The target is an HTH MarR-type domain-containing protein from Beutenbergiaceae, and the sequence used may be just one domain of it. The binder, a nanobody, is modelled against a site made of short helical stretches and the loops beside them.

Target sequence: MTDSAAADVTAVDPRVPGLVQHDAAAVALVEEQVSVLFQRAKLLWRRAAESVHPDLQPVGYRMLNYLVRRGPTNAGVLADFLDTDRSVVSRQAKVLGGLELITVEPDPADGRGRLLRATEPACVLVERTRASMTQTLFGGSVRSTPTR

Starting nanobody: QVQLVESGGGLVQAGDSLRLSCAASGRTSSRYAMGWFRQALGKEREFVAVIGWFGVTIYYTDSVKGRFTISRDNAKNTVYLQMNSLKPEDTAVYYCARRKRGGGSLGIDASDYAYWGQGTQVTVSS

Residues are numbered sequentially along each chain, not by an antibody scheme. The target's site takes Ser51, Val52, Lys94, Val95, Gly98, Leu99, Pro121 and Leu125 from helices, and His53, Pro54, Asp55, Glu100, Leu101 and Thr119 from loops. Every structure and outcome here is computed, and none comes from an assay. Each mutant is made from, and compared with, the current lead, which at first is the starting nanobody.

G102F, in CDR3, is predicted to bind more weakly. The binder's Gly102 only grazes target Val95, and with phenylalanine there the complex has no reliable placement. An aromatic ring might suit a valine neighbor, but on its own it brings no benefit, and the contacts do not show why.

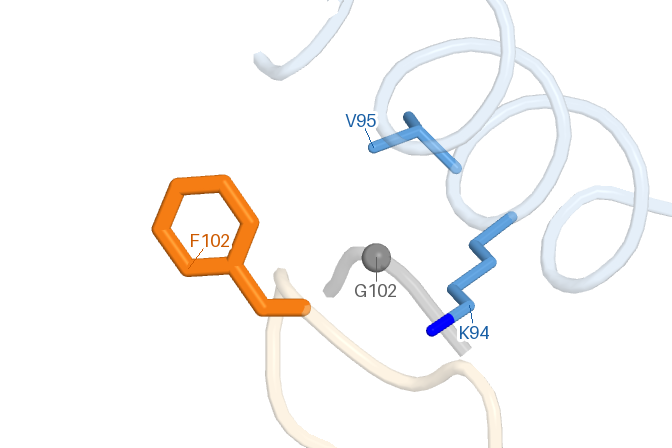
G102F near target Lys94 and Val95, with the old side chain in gray, the new one in orange and target residues in blue. Each close-up shows one of several predicted models, with close polar atoms joined by dashes; a bond that most other predictions lack is treated as absent in the text.

G104N is disfavored by the calculation. Gly104 of CDR3 lies lightly against the target's Lys94 and Gly98, while the mutant's binding mode is uncertain. A glycine this close to a helix may leave little room for a side chain, or may let the loop bend in a way other residues resist.

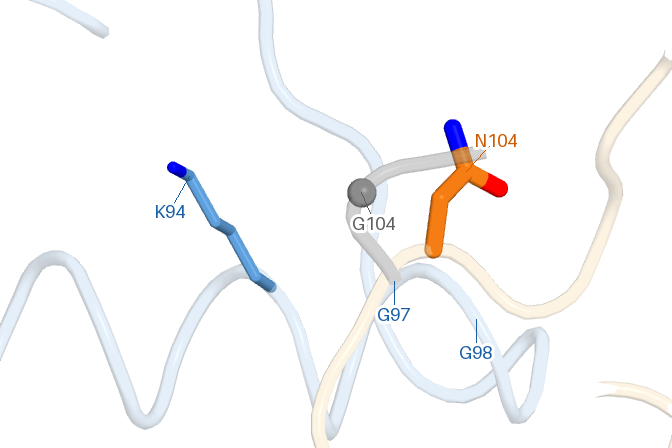
G104N laid onto the earlier design's pose, with target Lys94, Gly97 and Gly98.

With Y32N, the modelled interaction gets weaker. Tyr32 of CDR1 rests against target His53, and the asparagine mutant cannot be positioned with confidence. A short amide offers much less surface than an aromatic ring, so the loss of cover over the histidine is a likely cause.

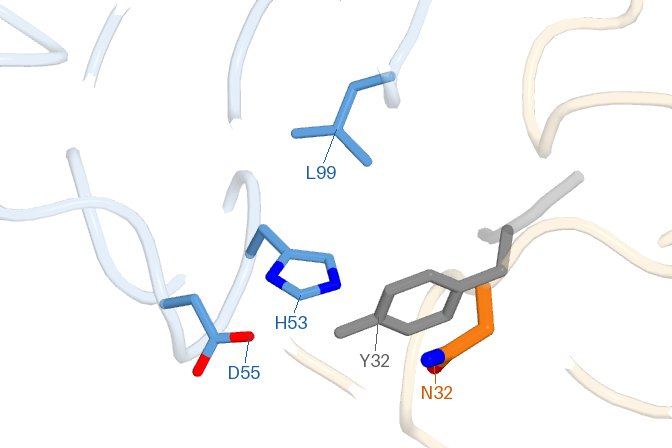
Y32N with target His53, Asp55 and Leu99.

Predicted affinity falls with W53K. In CDR2, Trp53 lies against the target's Leu99, Leu101 and Leu125 and makes a backbone hydrogen bond to its Glu100. The lysine mutant has no dependable pose. A leucine cluster suits a broad, largely nonpolar ring, and a thin, charged side chain is probably a poor substitute even with a glutamate nearby.

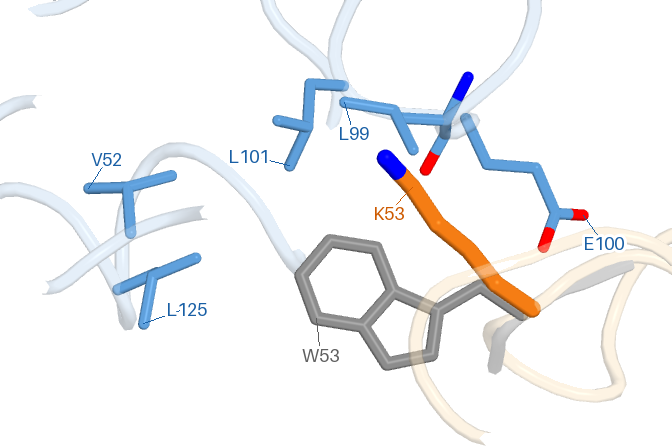
W53K laid onto the earlier design's pose, with target Val52, Leu99, Glu100, Leu101 and Leu125.

R31S+G52K makes the modelled interface deteriorate. The binder's Arg31 hydrogen-bonds to the backbone of target Ser51 and Val52, leans on His53 and bonds to that histidine through its own backbone. Gly52 of CDR2 has only a faint contact with target Glu100. The mutant's placement is unresolved: serine may lack the arginine's reach, or lysine may crowd CDR2, and the pair cannot separate these effects.

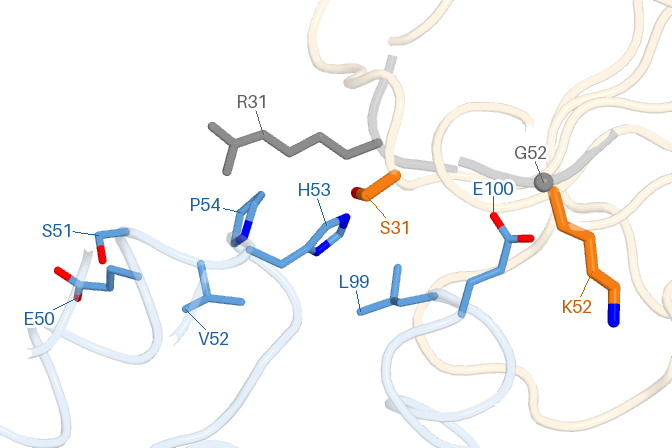
R31S+G52K laid onto the earlier design's pose, with target Glu50 through Pro54, Leu99 and Glu100.

The calculation disfavors G102D. Where the binder's glycine brushes target Val95, aspartate leaves the complex without a trustworthy arrangement. A carboxylate has little to gain beside a valine, but phenylalanine alone also loses here, so charge need not be the reason.

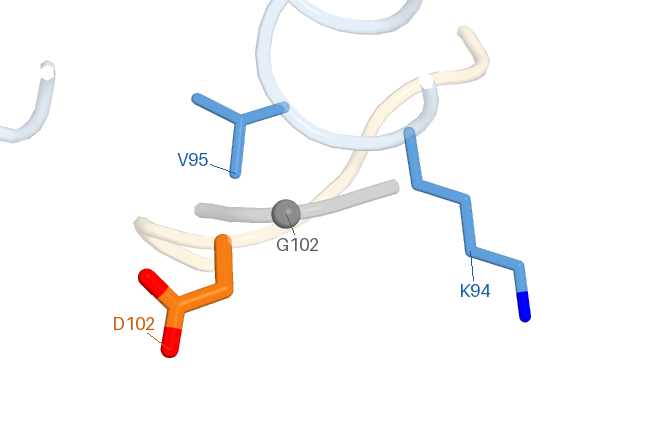
G102D laid onto the earlier design's pose, with target Lys94 and Val95.

R31L+F54K is predicted to bind more weakly. Leucine cannot supply the side-chain hydrogen bonds of the binder's Arg31. Phe54 of CDR2, meanwhile, sits against target Glu100, Leu101 and Pro121, with a backbone hydrogen bond to Glu100, and lysine puts a charge on that largely nonpolar patch. No clear binding mode emerges, and either mutation could be responsible.

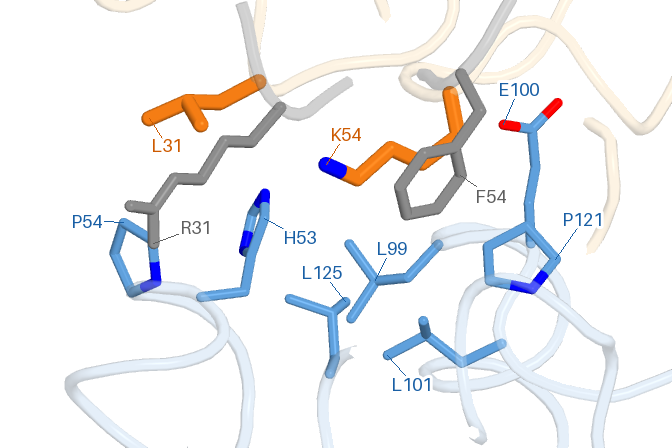
R31L+F54K with target His53, Pro54, Leu99, Glu100, Leu101, Pro121 and Leu125.

For G55V, predicted affinity falls. Gly55 of CDR2 makes just a marginal contact with target Glu100, yet the valine mutant cannot be placed reliably. The cost may lie within the loop itself, since glycine allows backbone angles that a branched residue adopts with difficulty.

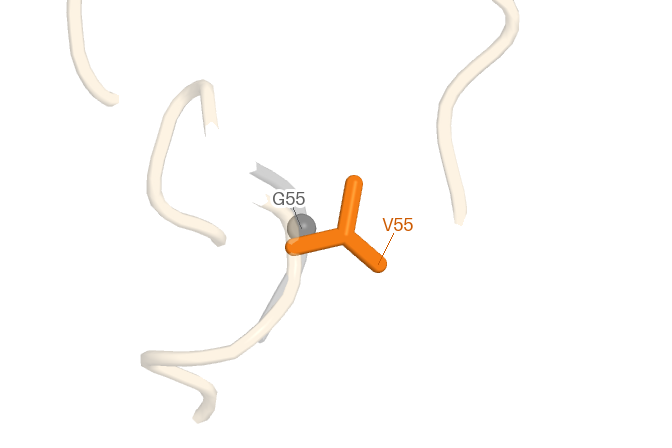
G55V laid onto the earlier design's pose, with no target residue close enough to be drawn.

The modelled interaction gets weaker with G104L. The light contact of the binder's Gly104 with target Lys94 and Gly98 gives way to an uncertain pose. A nonpolar side chain now shares the outcome of the polar asparagine, which points to space or loop shape more than to polarity.

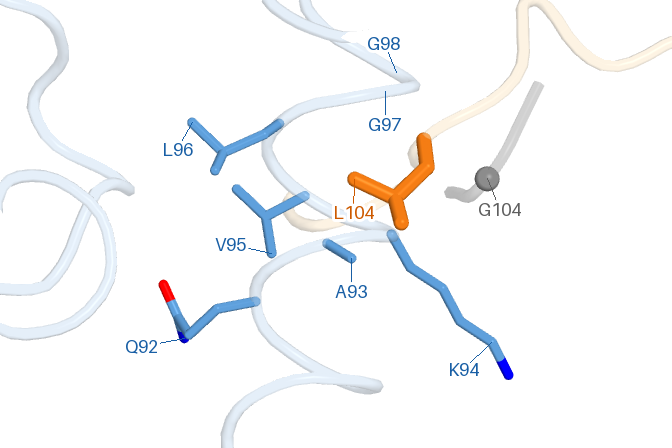
G104L laid onto the earlier design's pose, with the target stretch from Gln92 to Gly98.

R31Y+L106F is disfavored by the calculation. Tyrosine could lie against target His53, but is unlikely to reproduce the bonds from the binder's Arg31 to the Ser51 and Val52 backbone. Leu106 of CDR3 only skims target Gly98, and the double mutant has no well-defined placement. Every replacement of Arg31 so far has lost, though always alongside another mutation, so the case for arginine is indirect.

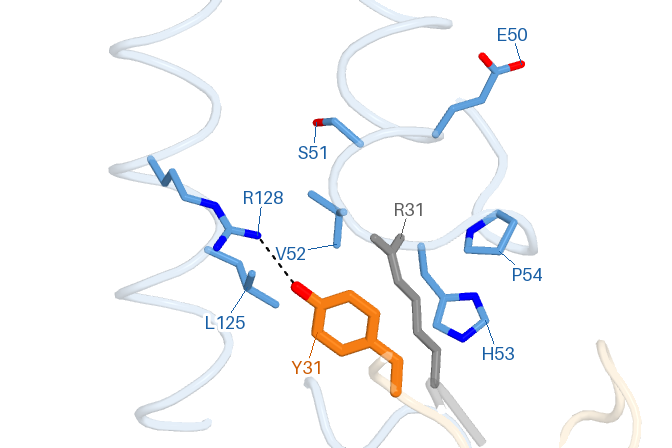
R31Y with target Glu50 through Pro54, Leu125 and Arg128.

With G55N+G103Q, the modelled interface deteriorates. The binder's Gly55 is at the edge of contact with target Glu100, and its Gly103 grazes target Lys94, Val95 and Gly98. The new amides could form hydrogen bonds, but no convincing pose results. Both loops may lose useful flexibility, and the share of each mutation is unknown.

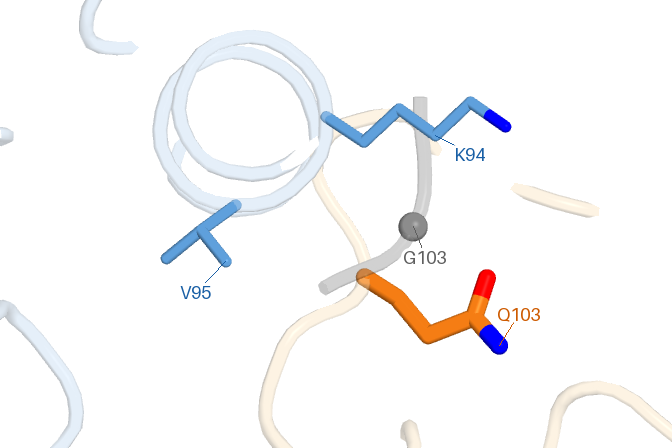
G103Q laid onto the earlier design's pose, with target Lys94 and Val95.

G55L is predicted to bind more weakly. Leucine replaces the CDR2 glycine beside target Glu100, and again the nanobody's position is in doubt. Unlike valine, leucine does not branch next to the backbone, so the difficulty seems to extend beyond that one shape.

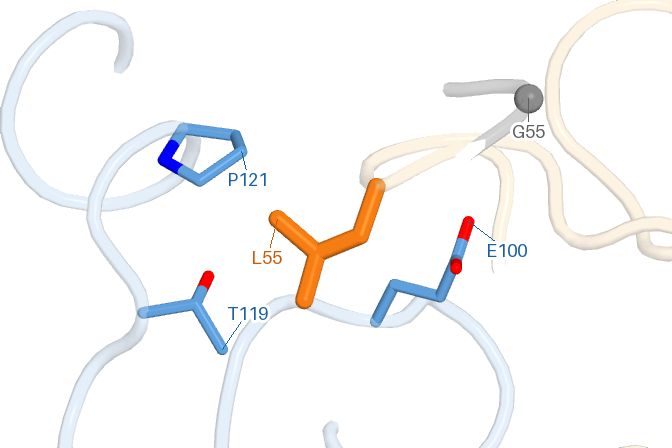
G55L laid onto the earlier design's pose, with target Glu100, Thr119 and Pro121.

Predicted affinity falls with G104W. A large ring takes the place of the binder's glycine near target Lys94 and Gly98, and the complex is not confidently modelled. Asparagine, leucine and tryptophan all lose here, consistent with a position best left without a side chain.

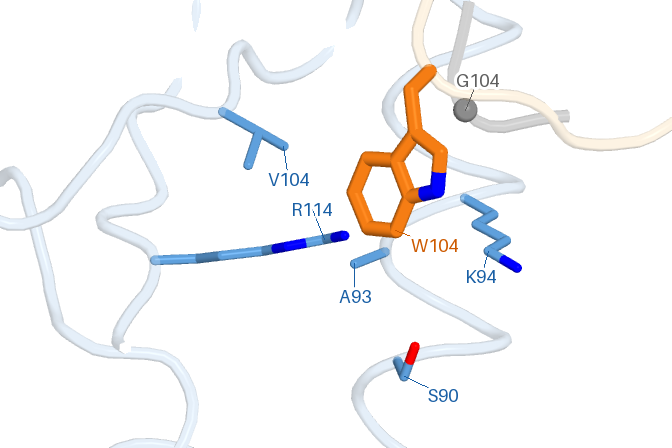
G104W with the target's Ser90, Ala93, Lys94, Val104 and Arg114.

V56L+G102F is predicted to bind far more tightly and becomes the current lead. Val56 of CDR2 hardly reaches target Glu100, whereas Leu56 makes a backbone hydrogen bond to it and nestles against target Glu100, Thr119 and Pro121. The binder's Phe102 has no consistent target contact in this model. Because G102F alone is disfavored, the comparison points to V56L, whose longer side chain plausibly fills the space beside the proline and steadies the loop. V56L is not tested alone, so whether phenylalanine helps in its presence stays open. Both mutations are carried forward.

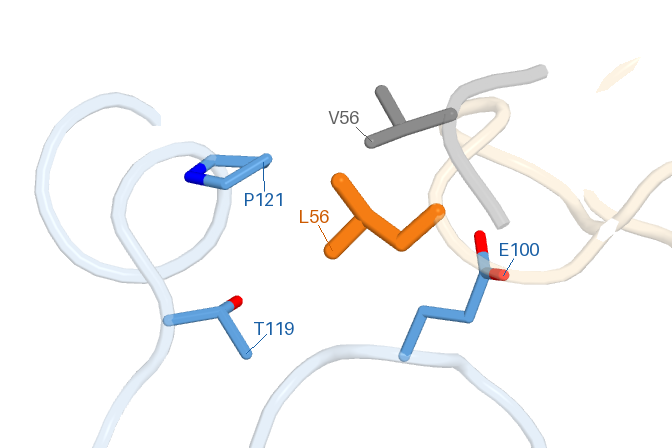
V56L with target Glu100, Thr119 and Pro121.

With T28N, the modelled interaction gets stronger, and this mutant takes over as the current lead. Threonine and asparagine at this CDR1 position both rest against target Pro54. No new bond to the target appears, so the contacts leave the gain unexplained.

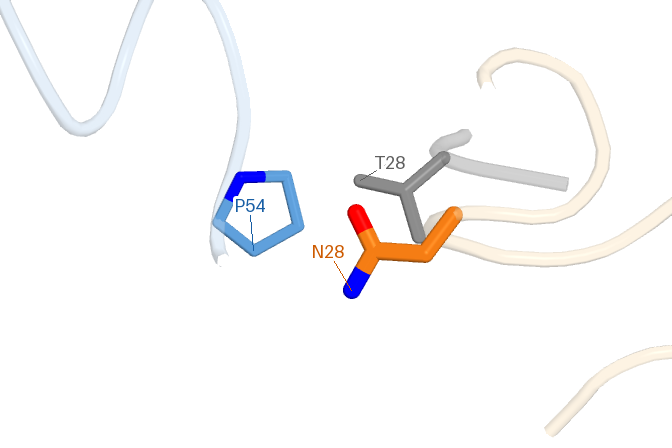
T28N with target Pro54.

G55S+R101Y is disfavored by the calculation. In the current lead, the binder's Gly55 makes a backbone hydrogen bond to target Glu100, and Ser55 keeps it. In CDR3, Arg101 lies against target Asp55, and Tyr101 holds that contact while also reaching target Val95. The extra contact does not produce a net gain. Losing a positive charge beside the aspartate, its salt-bridge partner in the starting design, may matter, as may losing the glycine.

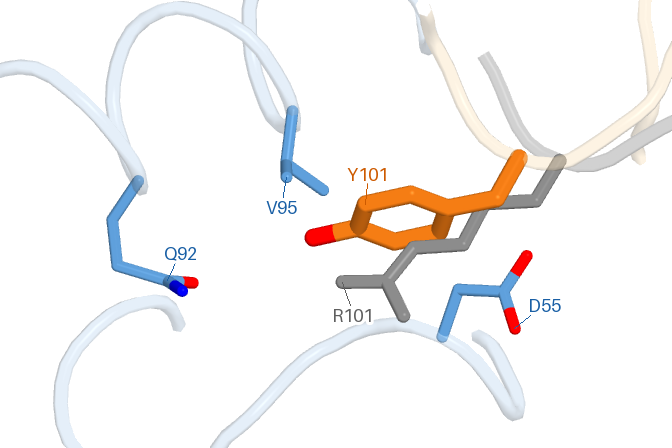
R101Y with target Asp55, Gln92 and Val95.

Predicted affinity falls sharply with G55P. The binder's Gly55 bonds to target Glu100 through its backbone, and the proline mutant has no credible pose. Proline locks the backbone and lacks an amide hydrogen, so it probably disrupts both the turn and its hydrogen bonding. Together with the milder losses at this position, that suggests a need for glycine's conformational freedom.

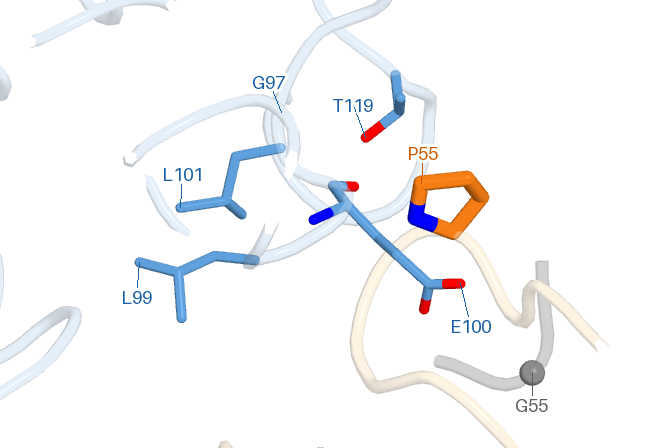
G55P laid onto the earlier design's pose, with target Gly97, Leu99, Glu100, Leu101 and Thr119.

The modelled interface improves with S105G, and the mutation is kept. Ser105 of CDR3 has no persistent target contact, while Gly105 just reaches target Gly98. Elsewhere, the binder's Arg31 loses its hydrogen bond to the backbone of target Ser51. Added flexibility may let CDR3 settle more comfortably, but so faint a new contact hardly explains the result.

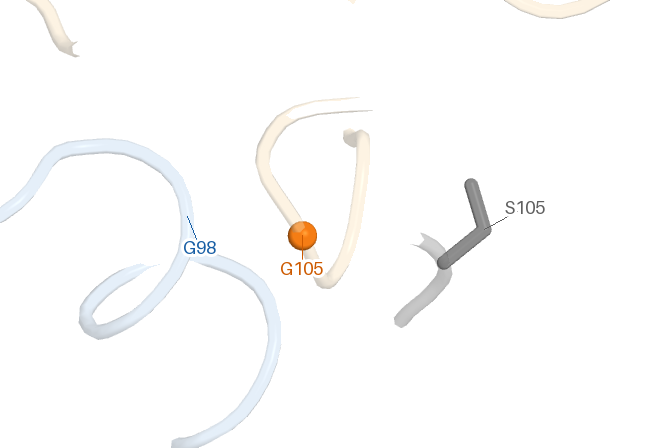
S105G near target Gly98, with the old binder laid onto the new pose.

The best design overall carries T28N+V56L+G102F+S105G. It is predicted to bind far more tightly than the starting nanobody, and its interface is modelled with confidence.

Final nanobody: QVQLVESGGGLVQAGDSLRLSCAASGRNSSRYAMGWFRQALGKEREFVAVIGWFGLTIYYTDSVKGRFTISRDNAKNTVYLQMNSLKPEDTAVYYCARRKRFGGGLGIDASDYAYWGQGTQVTVSS

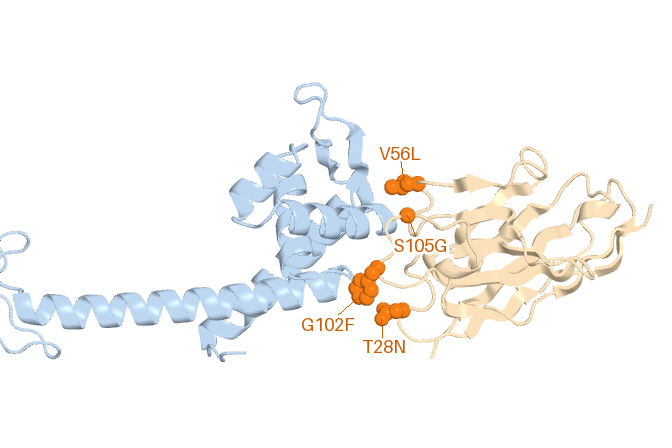
The whole final complex, with the target in pale blue, the binder in pale orange and the side chains that differ from the start as orange spheres.

The predictions favor a binder whose CDR2 wraps around target Glu100. In the final model, binder residues Trp53 through Thr57 all make backbone hydrogen bonds with this glutamate, and Thr57 bonds to it further. Large nonpolar side chains flank that network: Trp53 covers the target's His53, Leu99, Leu101 and Leu125, Phe54 meets its Leu101 and Pro121, and Leu56 fits against its Glu100, Thr119 and Pro121. Leucine at binder position 56 accompanies the largest predicted gain.

At the target's His53 to Asp55 loop, the models favor aromatic cover combined with polar partners. The binder's Tyr32 lies against target His53, Asp55 and Leu99 and hydrogen-bonds to Asp55. Its Arg101 forms a salt bridge with Asp55 and bonds to the backbone of Pro54, on which Asn28 rests. Arg31 keeps a backbone bond to target His53, and Phe102 now contacts Asp55 and bonds to it through its backbone. The evidence for the two arginines and for Phe54 comes only from contacts and paired mutations.

The calculations also favor glycine at binder positions 55, 104 and 105, even where direct contact is slight. They argue against lysine over the leucine cluster, a small amide in place of Tyr32, added side chains at position 104 and, most strongly, proline at position 55.